# A nanobody against an actinomycete winged helix-turn-helix regulator

The nanobody covered two patches on its target, a winged helix-turn-helix transcriptional regulator from Actinomycetes. One was an acidic helix end running into an arginine-bearing loop, the other a group of strands mixing charged and nonpolar side chains.

Target sequence: MIDPESAVPVYKQVARALRERIDDGRLQPGRPLPSELHLQQEFGVARDTVRRAIGHLAELGLVHTVPGRGTFVRAGHHVIDARPGMRVFARKASEAERARFDLSEGAFMLVAEAAGGEVEAWPAESAEVRIPE

Starting nanobody: QVQLQESGGGLVQPGGSLRLSCAASGRTDNIVYLSWFRQAPGKEREFVAVARAEDGRTFYADSVQGRFTVSRDDAKNTVYLQMNSLKPEDTAVYYCAIRRRVGPGLLVWYWGQGTQVTVSS

Folding the sequences together gives this model.
Amino acid sequence: MIDPESAVPVYKQVARALRERIDDGRLQPGRPLPSELHLQQEFGVARDTVRRAIGHLAELGLVHTVPGRGTFVRAGHHVIDARPGMRVFARKASEAERARFDLSEGAFMLVAEAAGGEVEAWPAESAEVRIPE
Amino acid sequence: QVQLQESGGGLVQPGGSLRLSCAASGRTDNIVYLSWFRQAPGKEREFVAVARAEDGRTFYADSVQGRFTVSRDDAKNTVYLQMNSLKPEDTAVYYCAIRRRVGPGLLVWYWGQGTQVTVSS
């Protein structure tokens, strides 16, 4: 809930709400934020306030904007818990993945395929495979 | 280390219900979030539900809002997902996940192995 009477500026309150969604998994890395219009309607704030909030998140390294495609949640450190039967391998990131994750040309994805066929890919530069004791 | 074990998956008819359980063992201190995710074949893993450890607040994906309920039993270190009014599009592997604070400013996800839910006639 936005509280205009708070000592915390409104744009920081919006940024905090979005940060919580990133932290708890509602906004997943590599996925776009809701549109600026949606955020204006949801929070009951002006476009400039939404833009300031997004700018604040970008300064914190949590999101990045791709012209013509939107604002995306940045990849953070990711741990893949190894399981028996899992395959893990690297492949080059696609153009779309590079845009979504803000990766340089030549970047690699680390891919984990579970025994059930589920596949997860994460930028190799920020991924870790953990082998359980 | 944290070990997560899901159970309760299975085959169910449309409109039916299932209750998934996730038992956490090992290092269970400093848990911040307890979540369920799912992944259908050929699709990216998606968020389903989360309970915030601090105050017990819950949040749901739009696609399951009103049909699914996440709850927890701290005494048993167990999180549940009650799934009602199941639809074929709910068919997926469901993953239990927790996020622990393991250092200053460092939150790490721990994942279970998943349990299959299939909704079909």
């Amino acid at each position: 809930m936005i509280d205009p009477e708070s000592a915390v500026p409104v744009y920081k309150q919006v940024a905090r709400a979005l940060r919580e969604r990133i932290d708890d998994g509602r906004l997943q890395p590599g996925r776009p934020l809701p549109s600026e219009l949606h955020l204006q309607q949801e929070f009951g704030v002006a476009r400039d306030t939404v833009r300031r909030a997004i700018g604040h998140l970008a300064e914190l390294g949590l999101v990045h904007t791709v012209p013509g495609r939107g604002t995306f949640v940045r990849a953070g450190h990711h741990v893949i818990d190894a399981r028996p039967g899992m395959r893990v391998f690297a492949r080059k990131a696609s153009e779309a993945e590079r845009a979504r994750f803000d990766l340089s040309e030549g970047a690699f994805m680390l891919v984990a395929e579970a025994a059930g066929g589920e596949v997860e890919a994460w930028p190799a530069e920020s991924a870790e495979v953990r082998i359980p004791e | 280390q944290v070990q997560l074990q899901e159970s309760g998956g299975g085959l169910v008819q449309p409109g039916g219900s299932l209750r998934l359980s996730c038992a956490a063992s090992g290092r269970t201190d400093n848990i911040v979030y307890l979540s369920w995710f799912r992944q259908a074949p050929g699709k990216e893993r998606e968020f389903v539900a989360v309970a915030r450890a601090e105050d017990g607040r819950t949040f749901y994906a739009d696609s399951v809002q009103g049909r699914f309920t996440v709850s927890r039993d701290d005494a048993k270190n167990t999180v549940y997902l009650q799934m009602n009014s199941l639809k074929p599009e709910d068919t997926a592997v469901y993953y239990c996940a927790i996020r622990r604070r393991v250092g200053p400013g460092l939150l790490v996800w721990y994942w279970g192995q998943g349990t299959q839910v299939t909704v079909s006639s």

Residues are numbered sequentially along each chain, not by an antibody scheme. Every structure and every effect on binding described here came from computation rather than experiment. Each mutant was made from, and compared with, the best design so far, the incumbent.

## 1. p.Ser35Gly/p.Arg99Phe

In the starting nanobody, CDR1 Ser35 grazed target Asp24, and CDR3 Arg99 hydrogen-bonded to the backbone of target Asp23. Predicted binding was far weaker after these substitutions. No reliable pose emerged, although phenylalanine's side chain could not have kept that hydrogen bond.

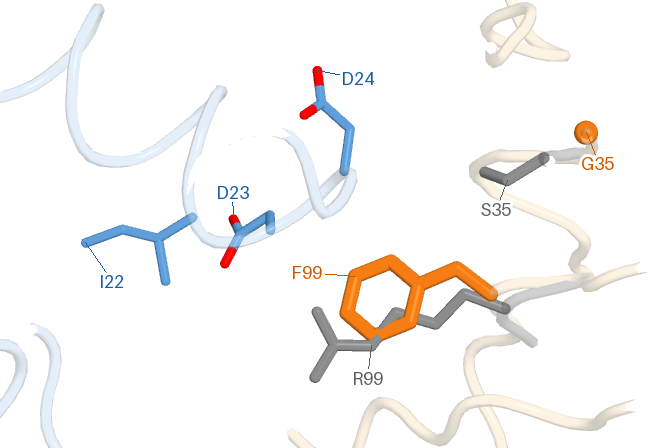
p.Ser35Gly/p.Arg99Phe laid onto the earlier pose, with old side chains gray, new ones orange, and target Ile22, Asp23 and Asp24 blue. Only one of the repeated predictions is pictured each time, with dashes for its possible hydrogen bonds; the text follows the consensus of the predictions, so the two can differ.

## 2. p.Tyr33Phe/p.Arg52Ile/p.Phe59Met

CDR1 Tyr33 lay against target Asp23 and Asp24; in CDR2, Arg52 brushed target Glu20 and Phe59 rested on target Arg26. Predicted affinity decreased sharply. The mutant could not be placed with confidence, leaving the cause unresolved.

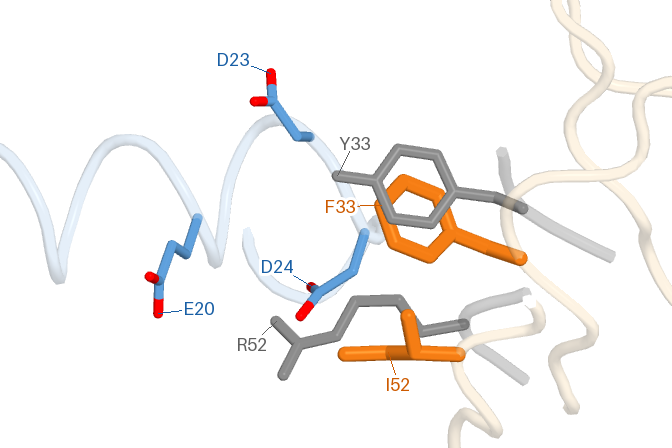
p.Tyr33Phe/p.Arg52Ile beside target Glu20, Asp23 and Asp24.

## 3. p.Pro104Ser/p.Tyr110Trp

Within CDR3, Pro104 had no persistent contact, while Tyr110 leaned on target Arg130. The modelled interaction got stronger, and this mutant became the incumbent.

In a shifted pose, Ser104 hydrogen-bonded to target Glu120 and, through its backbone, to Glu118. Binder Arg101 gained a salt bridge with target Asp81, though near the like charge of Arg83. Trp110 had no lasting contact, and binder Tyr95 lost its bond to Glu118. Serine offers hydrogen-bond donors that proline lacks, which probably suited this acidic patch, but neither substitution was tested alone.

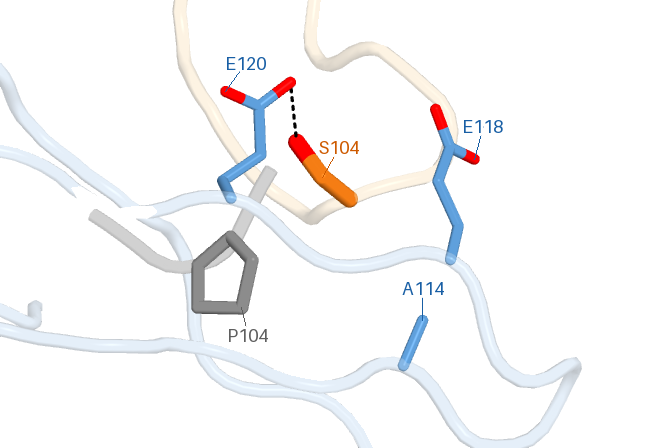
p.Pro104Ser near target Ala114, Glu118 and Glu120, with the old binder laid onto the new pose.

## 4. p.Tyr33Lys/p.Leu106Phe

Binder Tyr33 touched target Asp23 and Asp24 and now hydrogen-bonded to Arg130; CDR3 Leu106 sat among target His78, Ile80, Glu120 and Trp122. The pair made predicted binding much weaker. Phe106 kept the leucine's partners and added Val79. Lys33 formed a salt bridge with Asp24 but approached Arg130, so repulsion and the missing ring may have outweighed those gains.

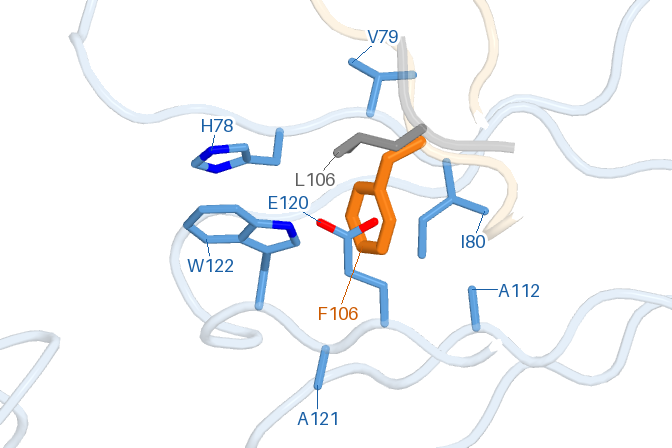
p.Leu106Phe among target His78, Val79, Ile80, Glu120 and Trp122.

## 5. p.Ser35Asn/p.Phe59Asn

Binder Ser35 scarcely reached target Asp24, and Phe59 lay on target Arg26. Predicted affinity increased, and both substitutions were carried forward. Asn35 hydrogen-bonded to the Asp24 backbone, while Asn59 stayed against Arg26 and added a hydrogen bond to it. Either amide could have helped by satisfying a polar group around the helix end.

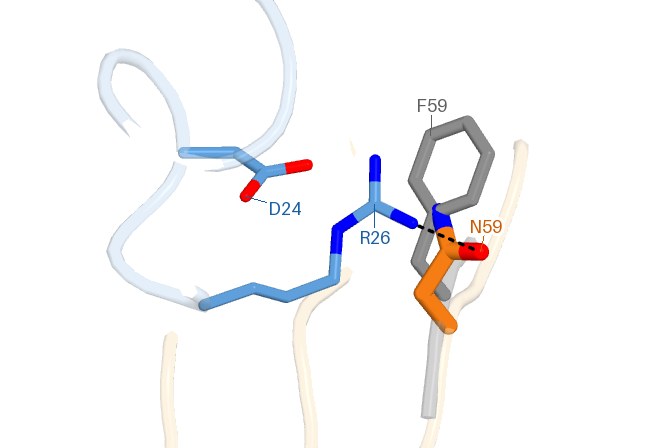
p.Phe59Asn with target Asp24 and Arg26.

## 6. p.Gly103Tyr/p.Gly105Pro

In CDR3, Gly103 skimmed target Ala114 and Glu118, and Gly105 shared a backbone-to-backbone hydrogen bond with target Asp81. The modelled interaction got weaker. The pose moved, neither new residue held a contact, and binder Arg101 lost its salt bridge to Asp81. Proline lacks an amide hydrogen and restricts the backbone, which plausibly disrupted pairing with the strand.

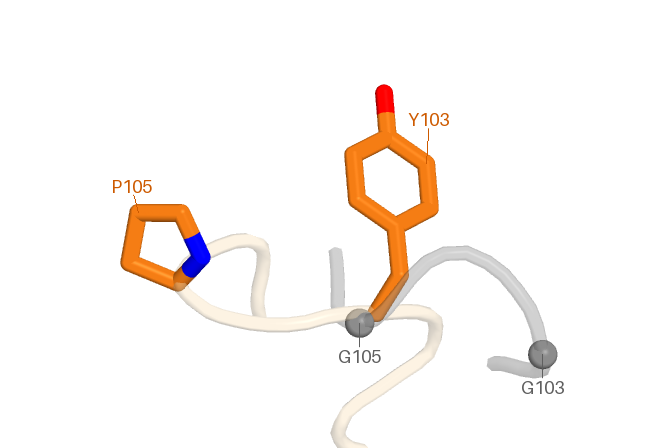
p.Gly103Tyr/p.Gly105Pro, with the old binder laid onto the new pose and no target residue near enough to draw.

## 7. p.Tyr33Asp/p.Gly105Ala

The incumbent's Tyr33 covered target Asp23 and Asp24, and its Gly105 paired with the backbone of target Asp81. A large decrease in predicted affinity followed, with no trustworthy pose. A carboxylate beside two aspartates would be unfavorable, though the alanine may also have contributed.

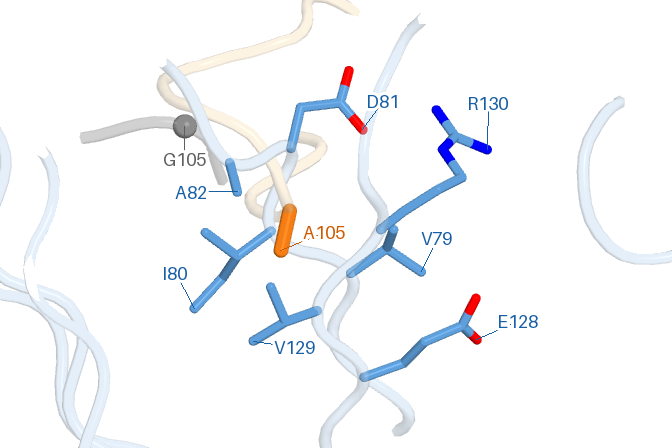
p.Gly105Ala laid onto the earlier pose, near target Val79, Ile80, Asp81 and Arg130.

## 8. p.Asn59Phe/p.Gly105Leu/p.Leu106Ser

Binder Asn59 hydrogen-bonded to target Arg26 and Gly105 to target Asp81, while Leu106 contacted target His78, Glu120 and Trp122. Predicted binding came out far weaker.

The pose shifted, with Leu105 keeping the backbone bond and pressing against target Ile80, Met86, Ala112 and Glu120. Ser106 hydrogen-bonded to His78 and Glu120, but binder Ser104 lost Glu120, and Phe59 merely rested on Arg26. Making room for leucine may have displaced the loop.

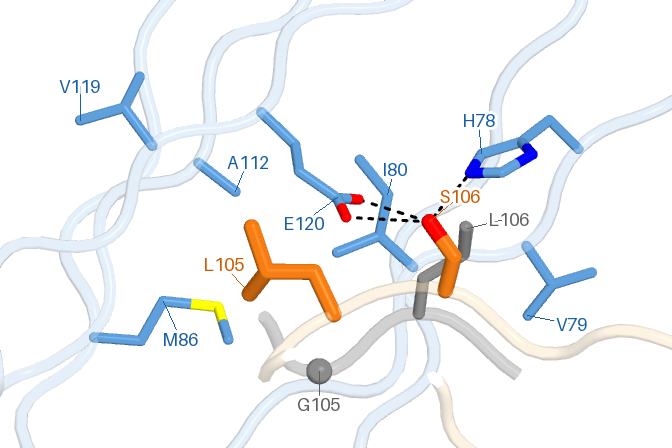
p.Gly105Leu/p.Leu106Ser among target His78, Ile80, Met86, Ala112 and Glu120.

## 9. p.Asn59Phe/p.Arg99Lys/p.Arg100Gln

On the binder, Asn59 bonded to target Arg26 and Arg99 to the backbone of target Asp23; CDR3 Arg100 had no regular partner. The modelled interaction got stronger, making this the new incumbent.

Lys99 preserved the backbone bond, Gln100 stayed free, and Phe59 lay against Arg26, joined by binder Val50. Binder Arg101 no longer crowded target Arg83, although binder Arg52 now approached Arg26. Less positive charge in CDR3 might have helped, but the contacts gave no clear explanation.

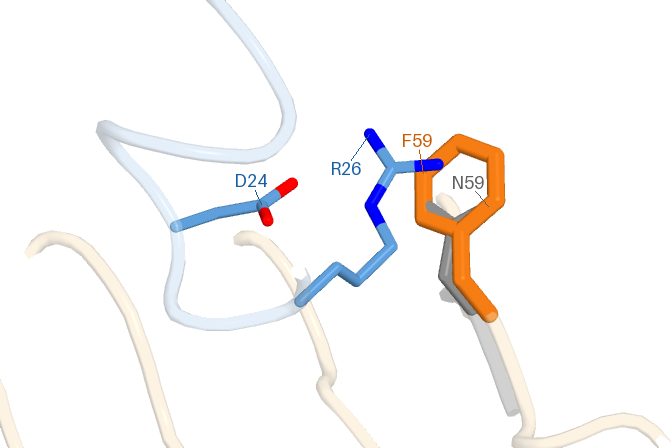
p.Asn59Phe next to target Asp24 and Arg26.

## 10. p.Arg57Thr/p.Ser104Thr

CDR2 Arg57 made no sustained contact, whereas CDR3 Ser104 touched target Glu118 and hydrogen-bonded to Glu120. Predicted affinity decreased. Thr104 touched both glutamates and Val119 without making the hydrogen bond, perhaps because its methyl group turned the hydroxyl away. A salt bridge between binder Arg52 and target Glu20 also disappeared.

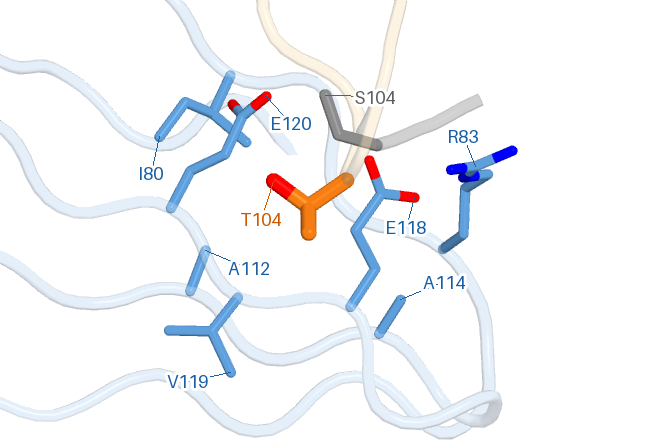
p.Ser104Thr beside target Glu118, Val119 and Glu120.

## 11. p.Phe59Arg/p.Leu106Trp

Binder Phe59 met target Arg26, and Leu106 sat on target Glu120 and Trp122. With both replaced, predicted binding was weaker. Trp106 spread widely over the strands and hydrogen-bonded to the Glu120 backbone. However, Arg59 put positive charge beside Arg26, and binder Arg52 lost its bridge to target Glu20; these costs may have cancelled any benefit from packing.

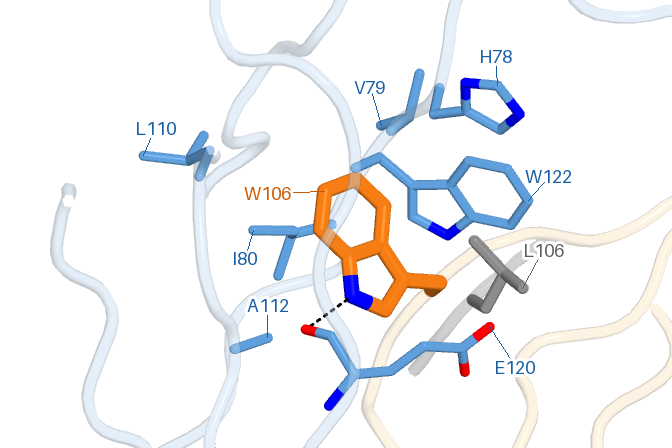
p.Leu106Trp against target His78, Val79, Ile80, Glu120 and Trp122.

## 12. p.Gly105Leu/p.Leu106Ile

In the incumbent, Gly105 bonded to the target's Asp81 backbone, and Leu106 rested on target Glu120 and Trp122. The modelled interaction became much weaker. Leu105 retained the bond and reached target Met86 and Ala112, while Ile106 exchanged Trp122 for His78. Binder Ser104 lost Glu120 and Arg101 lost its packing against Asp81, suggesting that the loop fitted less well.

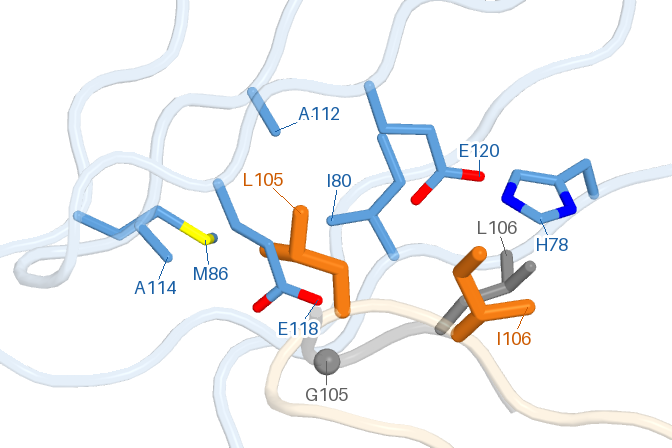
p.Gly105Leu/p.Leu106Ile with target His78, Met86, Ala112 and Glu120.

## 13. p.Arg52Asp/p.Phe59Leu/p.Gly105Trp

Binder Arg52 formed a salt bridge with target Glu20, Phe59 lay on target Arg26, and Gly105 paired with target Asp81. Predicted affinity decreased steeply, and no dependable pose was found. Aspartate facing Glu20 and a bulky indole in place of glycine were both plausible causes.

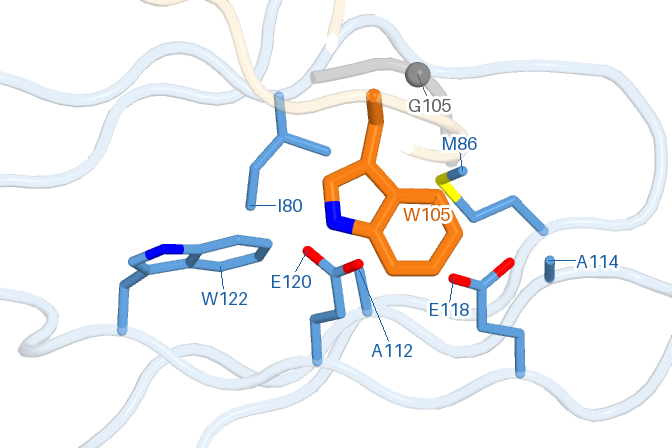
p.Gly105Trp near target Ile80, Met86, Ala112 and Glu120.

## 14. p.Lys99Arg/p.Gly105Leu/p.Val108Ile

CDR3 Lys99 and Gly105 bonded to the target backbone at Asp23 and Asp81 respectively, while Val108 had no stable contact. The result was far weaker predicted binding.

Arg99 kept its bond, but the pose changed and neither Leu105 nor Ile108 engaged the target. Binder Arg101 and Ser104 lost their links to target Asp81 and Glu120. Since earlier incumbents had carried Arg99, and every Leu105 mutant had fared badly, leucine was the likeliest cause.

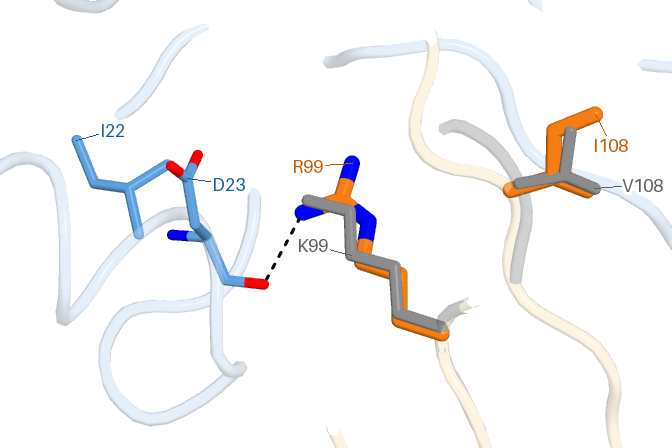
p.Lys99Arg/p.Val108Ile with target Ile22 and Asp23, the old binder laid onto the new pose.

## 15. p.Arg52Tyr/p.Arg101His

Both binder arginines made salt bridges, Arg52 with target Glu20 and Arg101 with target Asp81. Replacing them made the modelled interaction far weaker. Tyr52 touched Glu20 and hydrogen-bonded to target Asp24, and His101 hydrogen-bonded to Asp81, while some packing elsewhere was lost. Largely neutral side chains were probably poor replacements for positive ones opposite these carboxylates.

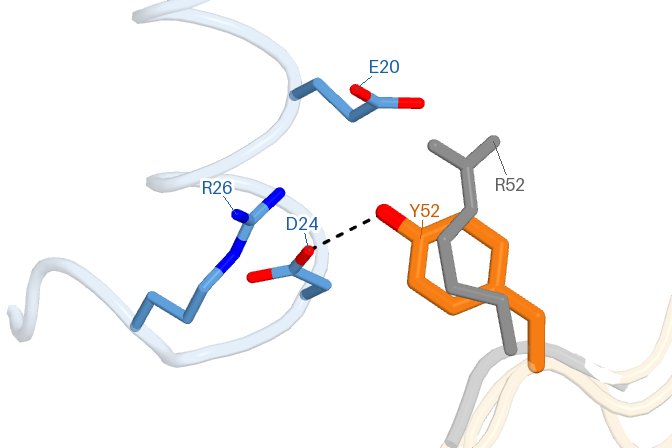
p.Arg52Tyr among target Glu20, Asp24 and Arg26.

## 16. p.Leu107Glu/p.Trp109Gln

CDR3 Leu107 paired backbones with target Val79 and lay against both it and Asp81; Trp109 covered target Asp24 and Gly25. Predicted affinity decreased greatly. In the altered pose, Glu107 held no contact and Gln109 only grazed target Arg130. Losing nonpolar cover on both patches, while placing an acid near Asp81, probably explained the decline.

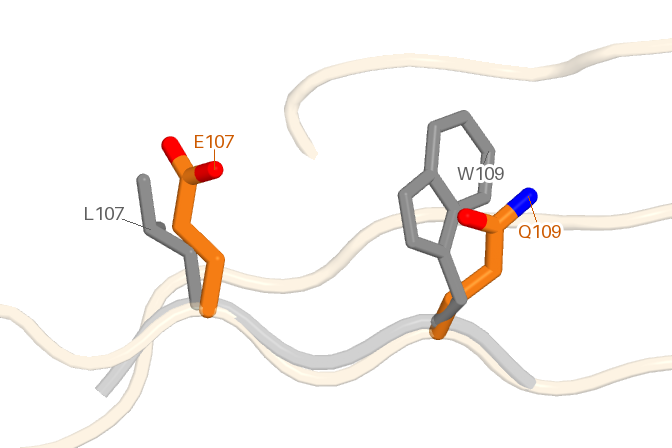
p.Leu107Glu/p.Trp109Gln, with the old binder laid onto the new pose and no target residue within drawing range.

## What the predictions favored

Mutant 9 was the best design overall, with far stronger predicted binding than the start and a confidently modelled interface. It carried p.Ser35Asn/p.Arg99Lys/p.Arg100Gln/p.Pro104Ser/p.Tyr110Trp, position 59 having returned to phenylalanine.

Final nanobody: QVQLQESGGGLVQPGGSLRLSCAASGRTDNIVYLNWFRQAPGKEREFVAVARAEDGRTFYADSVQGRFTVSRDDAKNTVYLQMNSLKPEDTAVYYCAIKQRVGSGLLVWWWGQGTQVTVSS

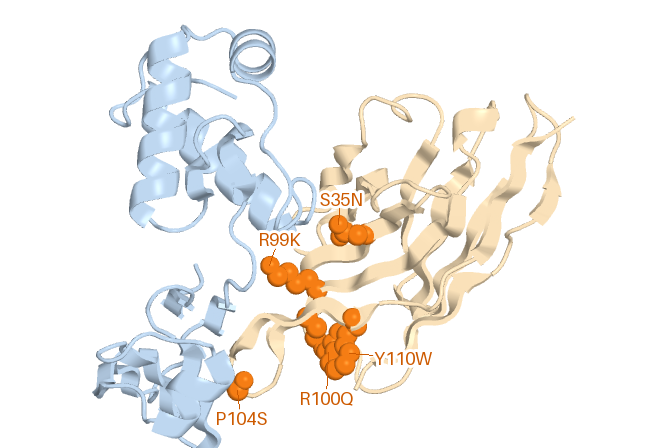
The whole final complex, with the target pale blue, the binder pale orange and side chains differing from the start as orange spheres.

Substitutions always came in groups, so preferences at single positions remained inferences. At the target's helix end and loop, the predictions favored aromatic cover from binder Tyr33 and Trp109, donors to the target backbone at 35 and 99, and a positive residue at 52 facing target Glu20. Phenylalanine or asparagine at binder 59 suited target Arg26, and framework Phe37, Glu44, Arg45 and Phe47 also held that loop.

On the strands, they favored binder Arg101 opposite target Asp81, a small hydroxyl at 104 for target Glu120, and leucines at 106 and 107, with Gly105 and Leu107 pairing with the target backbone. They disfavored mutants that replaced binder Tyr33 or Gly105, removed the arginine salt bridges, or introduced side chains beside like charges. Extra bulk at 105 or 106 often added contacts, but the predictions consistently preferred the compact loop with its polar bonds intact.